Biochemist: The target is a Kazal-like domain-containing protein from Allacma fusca, possibly just one domain of it: MLSVKILIFYHFMISRLIISLWAQVDESTLFSCKKGFECWENATRVPEPVCSSDNVTFPNPAAMKCERICDPEIQKDYNGACTA

The starting binder is a nanobody, numbered sequentially along its chain: EVQLVESGGGLVQAGGSLRLSCAASGFTVSSYGMYWYRQAPGKEREWVAAIRKSGRTSYADSVKGRFTISRDNSKNTVYLQMNSLKPEDTAVYYCNVLMNIGLFLIRRYWGQGTQVTVSS

Predicted complex (target, then binder):
Amino acid sequence: MLSVKILIFYHFMISRLIISLWAQVDESTLFSCKKGFECWENATRVPEPVCSSDNVTFPNPAAMKCERICDPEIQKDYNGACTA
Amino acid sequence: EVQLVESGGGLVQAGGSLRLSCAASGFTVSSYGMYWYRQAPGKEREWVAAIRKSGRTSYADSVKGRFTISRDNSKNTVYLQMNSLKPEDTAVYYCNVLMNIGLFLIRRYWGQGTQVTVSS
Repeated sequence: MLSVKILIFYHFMISRLIISLWAQVDESTLFSCKKGFECWENATRVPEPVCSSDNVTFPNPAAMKCERICDPEIQKDYNGACTA
Repeated sequence: EVQLVESGGGLVQAGGSLRLSCAASGFTVSSYGMYWYRQAPGKEREWVAAIRKSGRTSYADSVKGRFTISRDNSKNTVYLQMNSLKPEDTAVYYCNVLMNIGLFLIRRYWGQGTQVTVSS
């Protein structure tokens, strides 16, 4: 009971931190081009991690879709964060 | 720490060739996508070429057939062979890598750039 409440709180706090961190995006540091960054500004921030073909974990498929505007050959490798 | 160092830029006449190098440290170039970008005076930085983790290459339309991106994994170095250069290729050329710096944090690391000037 107590550990479940702690896990729910922890998940909520991590999700809030992830959303906050993504709100501070510099287009020269995160996406390949301006159009990719503009796409991301209008995209969902809900975390659904995907691992790309270039070993980069994107926060969700929308972020990867935005990167394809700039680099059209990037592909999903699998769902979830990249593993070593 | 991640570091990228470009070299090989210079002054060249139209129709000439240059080979740019991007020496990487702090990561293995074959484990990520590697990119070349360029920025001409007064313009936004634009994508030029990419080499995938798999080794597959891709190019912007403006450079297709003239530029070739490659890598030498033993030297941890990426190259851009630029042939049939035109004055409109004049720019500072940057290599970069996109990688995670945390679970969902993504950062693009850039080199300092190397100047390419093509005279007509």

How does it sit?

Structural biologist: Structures and outcomes here are all computed, not measured, with each effect reflecting how a prediction rates the interface. The binder's CDR3 lies across a largely nonpolar patch that includes target W22, L30, V56 and F58. Its CDR1 and CDR2 face the target's acidic D54, D71 and E73, while its framework reaches target S32 and K34.

Biochemist: The first trial is Y35R in CDR1, where the tyrosine hydrogen-bonds to target D71 and rests against it.

Structural biologist: The swap is predicted to stabilize the complex, making this the incumbent, the design to beat. R35 forms salt bridges with target D54 and D71, and binder R52 shifts from those residues to target E73. Another positive charge probably suits this acidic cluster.

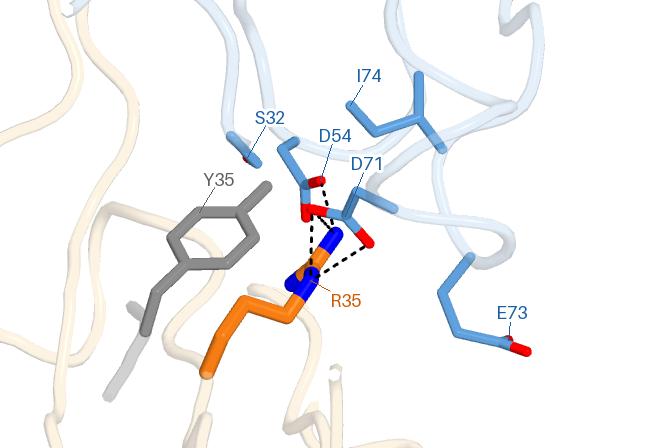
Y35R near target D54, D71 and E73, with the old side chain gray, the new one orange and target residues blue. In every panel, a dashed line is a polar contact in that particular model; the description keeps to bonds found in a majority of the models.

Biochemist: What about R108T in CDR3? That arginine hydrogen-bonds to target S32 and pairs with E67 and D71.

Structural biologist: The calculation strongly favors it, and it is carried forward. T108 lies against target T29 and F31 and hydrogen-bonds to the T29 backbone, including through its own backbone. Binder R35 picks up target S32 and E67. The shorter side chain probably lets the chains sit closer while making room for R35.

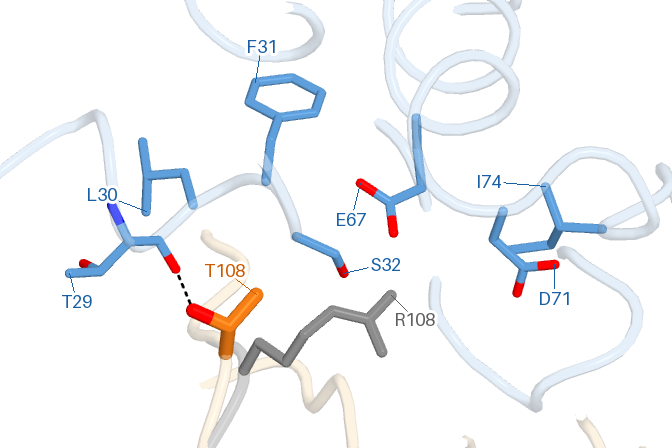
R108T with target T29, F31, S32, E67 and D71.

Biochemist: In CDR2, S58 touches target E73. How does S58A fare?

Structural biologist: It is predicted to bind far worse, and no reliable pose emerges. The hydroxyl may be a useful partner for that acid, but there is no dependable structure to check this against.

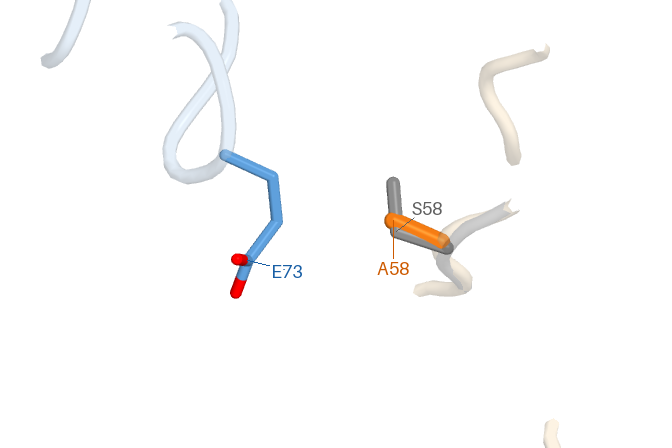
S58A beside target E73, superimposed on the incumbent's pose.

Biochemist: And L98F, at a CDR3 leucine that contacts target E67?

Structural biologist: That is predicted to destabilize the complex substantially. The ring keeps E67 and also meets target F31, S32, V56 and F58, so touching more is no guarantee of a better fit. It may be too bulky for the space.

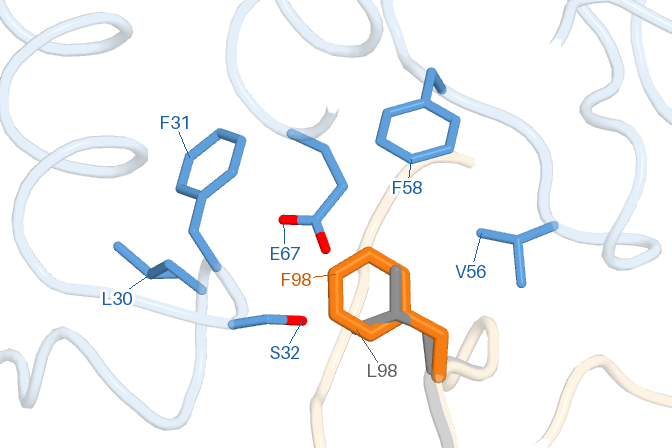
L98F among target F31, S32, V56, F58 and E67.

Biochemist: I106P changes a CDR3 residue resting on target V56 and F58.

Structural biologist: It is predicted to bind better and becomes the incumbent. P106 sits against target L30 and P59, while binder F104 trades target P59 for A81. Proline restricts the backbone, so it may hold the loop in a suitable shape while still offering a nonpolar surface.

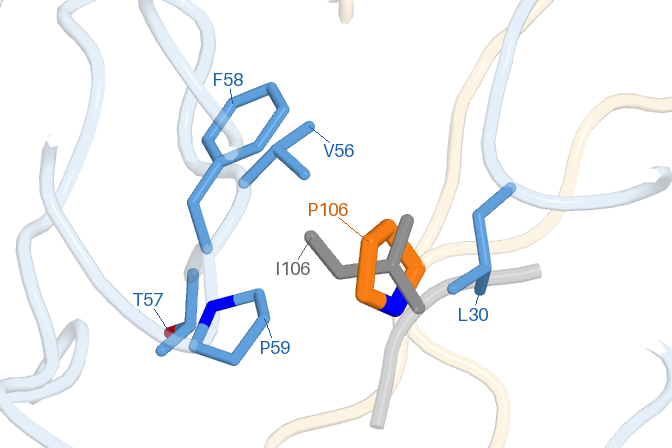
I106P with target L30, V56, F58 and P59.

Biochemist: Binder F104 now lies against target T57 and A81. What does F104L do?

Structural biologist: The prediction is essentially unchanged, so the incumbent stays. Leucine only grazes target T57, which suggests that the ring's contacts contribute little.

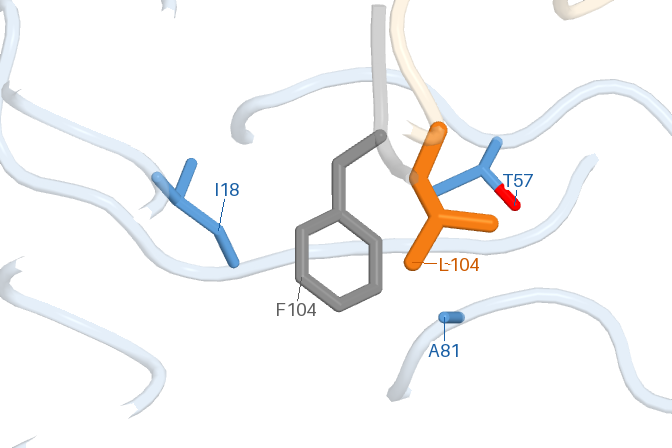
F104L near target T57 and A81.

Biochemist: In CDR1, G33 just brushes target D54. What about G33P?

Structural biologist: The calculation disfavors it. Proline contacts target D54 and V56, but binder R52 loses its hydrogen bond to the target's E73 backbone, and binder L98 and T108 each give up some packing. The rigid ring may nudge the binder out of position.

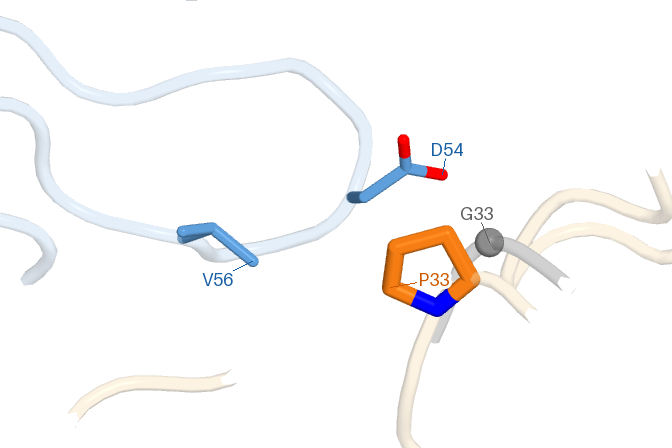
G33P beside target D54 and V56.

Biochemist: F104Y adds a hydroxyl to the ring that meets target T57 and A81.

Structural biologist: It comes out about level, and phenylalanine stays. Tyrosine keeps those contacts and reaches target P49. Together with the leucine result, that suggests a tolerant position.

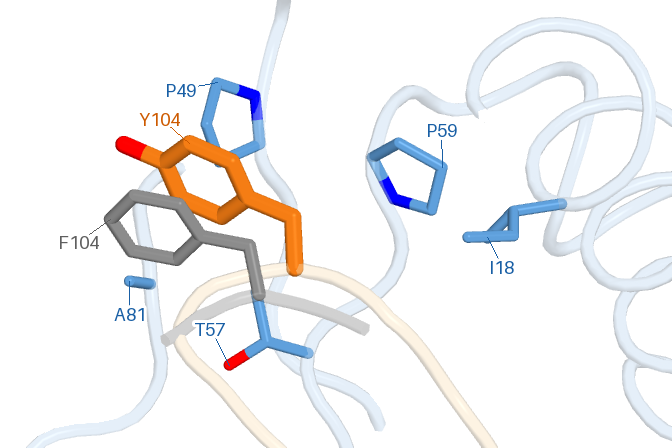
F104Y with target P49, T57 and A81.

Biochemist: Next is T108W. The threonine bonds to the target's T29 backbone and nestles against T29, F31 and S32.

Structural biologist: Predicted binding is much worse. Tryptophan spreads over target T29 through S32 and hydrogen-bonds to S32 and E67, but the bonds to the T29 backbone disappear. Its bulk probably prevents the close approach that threonine allows.

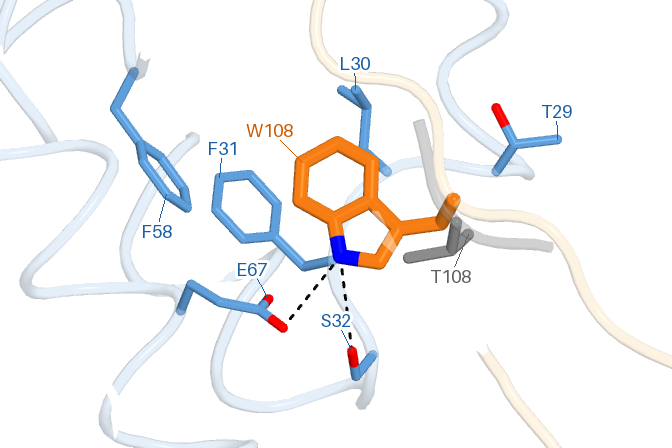
T108W with target T29, L30, F31, S32 and E67.

Biochemist: L105 in CDR3 has no consistent contact with the target at this point. What happens with L105W?

Structural biologist: The calculation shows no real preference, so leucine remains. Tryptophan reaches target W22, V25, E27, L30, W40 and P59, while its binder neighbours F104 and P106 lose target T57 and P59, respectively. Gains and losses may cancel, or this surface may matter little.

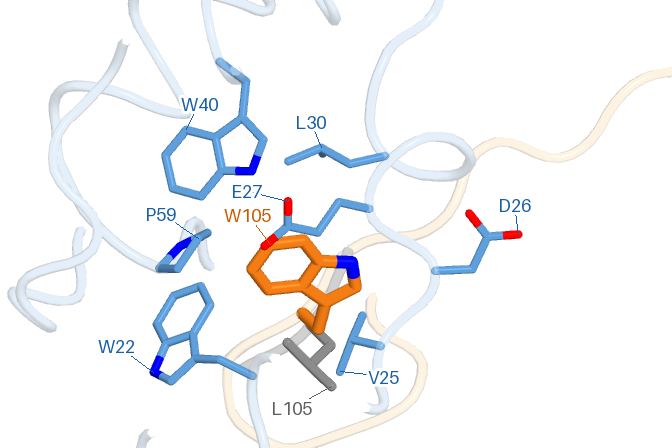
L105W among target W22, V25, E27, L30, W40 and P59.

Biochemist: T108R restores the original arginine, now alongside P106, in place of the threonine bonded to target T29.

Structural biologist: It is strongly disfavored. Arginine keeps the backbone-to-backbone bond with T29 and forms salt bridges with target E67 and D71, but binder R35 loses target S32 and E67. That backbone bond alone is evidently not enough, and the arginines probably compete for the same site.

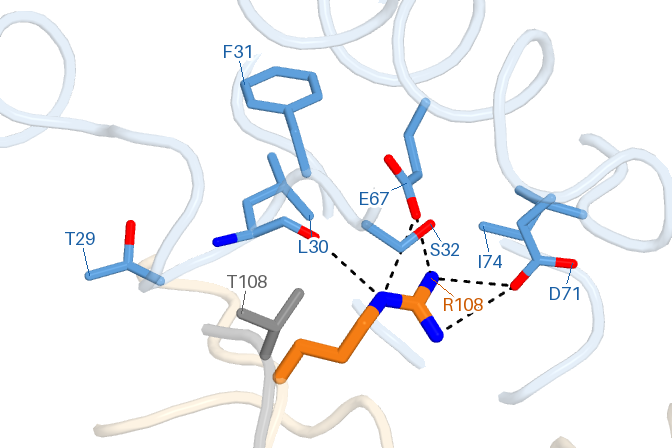
T108R with target T29, L30, E67 and D71.

Biochemist: Then R35F, where the arginine hydrogen-bonds to target S32 and pairs with E67 and D71?

Structural biologist: The complex is predicted to be far less stable, and the binder's placement becomes uncertain. Phenylalanine offers neither charge nor side-chain hydrogen bonds. Since arginine also outdoes tyrosine here, positive charge is the likely advantage.

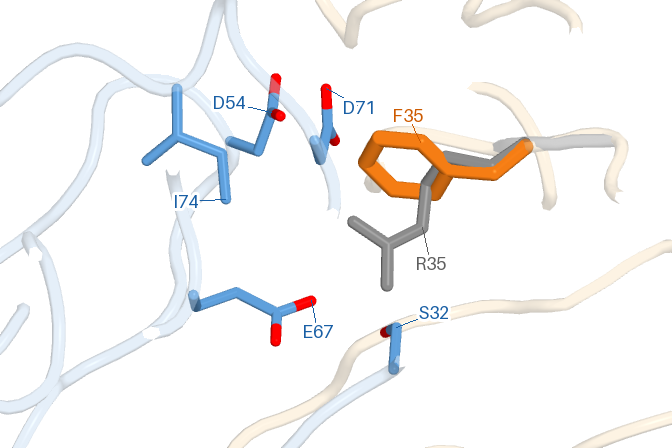
R35F near target S32, E67 and D71, overlaid on the incumbent's pose.

Biochemist: How about L105I, again at the leucine without a lasting target contact?

Structural biologist: It makes no appreciable difference to the prediction and is not kept. Isoleucine touches target V25, apparently to little effect.

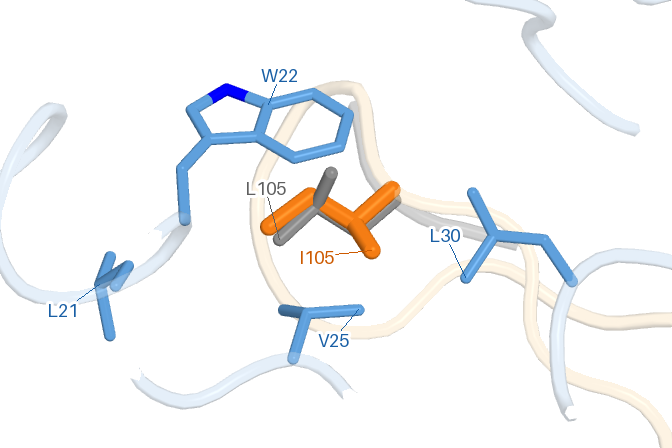
L105I near target L21, W22 and V25.

Biochemist: And L105S, making that same loosely placed residue small and polar?

Structural biologist: The calculation again gives a near tie, leaving the incumbent in place. Serine finds no regular partner either. With such different side chains faring alike, binder position 105 probably bears little of the interface.

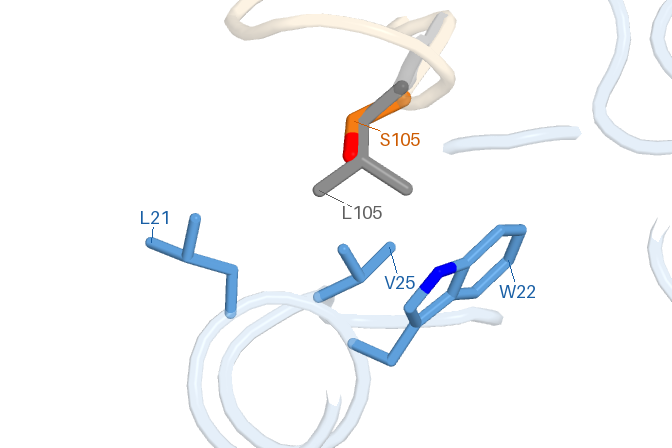
L105S with target L21, W22 and V25.

Biochemist: T108Y puts a phenol where threonine fits against target T29, F31 and S32.

Structural biologist: That is predicted to destabilize the complex sharply. Tyrosine hydrogen-bonds to target E67 but loses T29, and binder R35 again lets go of target S32 and E67. Arginine, tryptophan and tyrosine all extend to E67 and all trail threonine, so size is the likeliest shared problem.

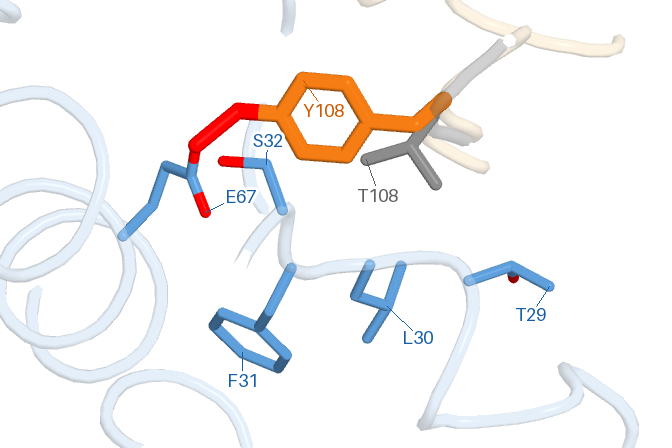
T108Y with target T29, F31, S32 and E67.

Biochemist: K53 in CDR2 touches target D54 and hydrogen-bonds to it through the binder backbone. What of K53R?

Structural biologist: Predicted binding holds about steady, so lysine stays. Arginine preserves both interactions and adds contact with target N55. The swap keeps the charge and the backbone bond, which probably explains the tie.

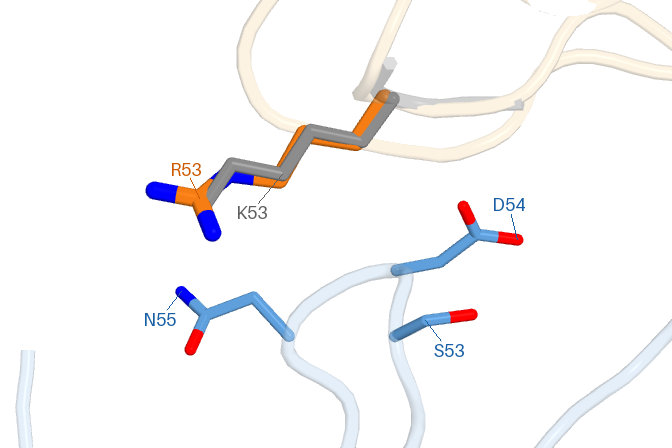
K53R beside target D54 and N55.

Biochemist: Its neighbour R52 now pairs with target D54 and D71 and hydrogen-bonds to the E73 backbone. How does R52F do?

Structural biologist: The calculation weighs heavily against it. Phenylalanine merely rests against target E73. Binder K53 loses its bond to target D54, and binder R35 gains D54 at the expense of target S32 and E67. A lone arginine probably cannot cover the whole acidic patch.

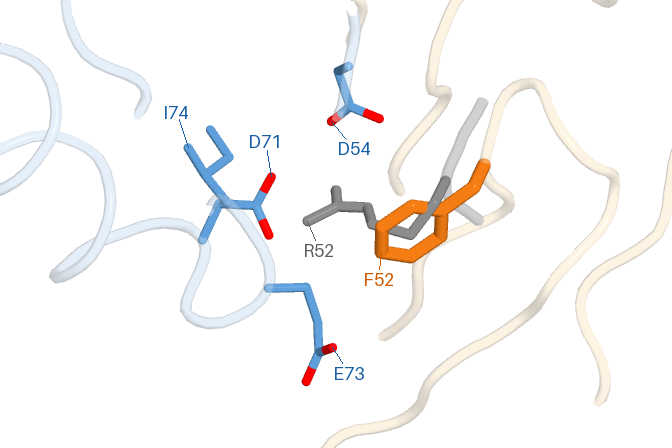
R52F with target D54, D71 and E73.

Biochemist: N100 in CDR3 lies along target V56 and T57, hydrogen-bonding to the T57 backbone. What about N100M?

Structural biologist: It is predicted to bind much worse, with no trustworthy arrangement of the chains. Methionine is longer and lacks the amide, which may be what anchors this loop to the target strand.

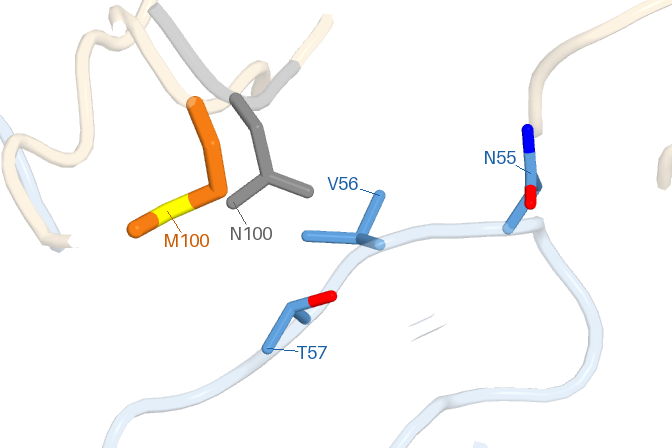
N100M near target N55, V56 and T57, placed in the incumbent's pose.

Biochemist: Which design comes out best overall?

Structural biologist: Y35R+I106P+R108T, which has a confidently modelled interface and is predicted to bind far better than the start: EVQLVESGGGLVQAGGSLRLSCAASGFTVSSYGMRWYRQAPGKEREWVAAIRKSGRTSYADSVKGRFTISRDNSKNTVYLQMNSLKPEDTAVYYCNVLMNIGLFLPRTYWGQGTQVTVSS

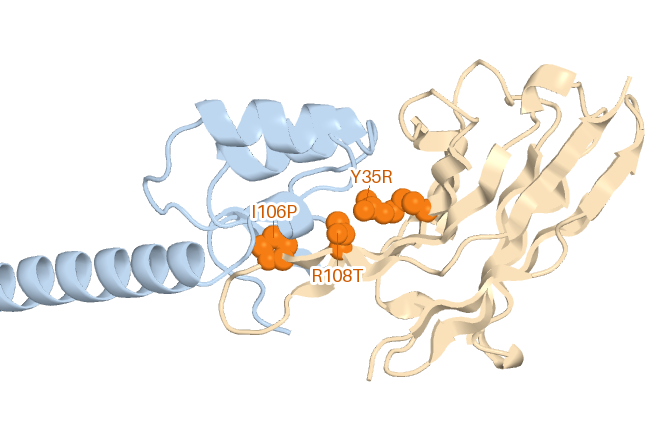
The final complex, with the target pale blue, the binder pale orange and the side chains that differ from the start shown as orange spheres.

Biochemist: So what does this target want from a binder?

Structural biologist: The predictions favor arginines at binder positions 35 and 52, covering target D54, E67 and D71, with serine at binder 58 beside target E73. In CDR3 they favor a compact threonine at 108 against target T29 through S32, asparagine at 100 bonded to the target's T57 backbone, a modest-sized leucine at 98, and proline at 106 against target L30 and P59. Binder positions 53, 104 and 105 tolerate the swaps tried, without clear gain.

The things to avoid in the binder, by these predictions, are large side chains at 108, phenylalanine at 35, 52 or 98, proline at 33, and nonpolar replacements at 58 or 100. Matching charge and fitting closely appear to count for more than touching additional target surface.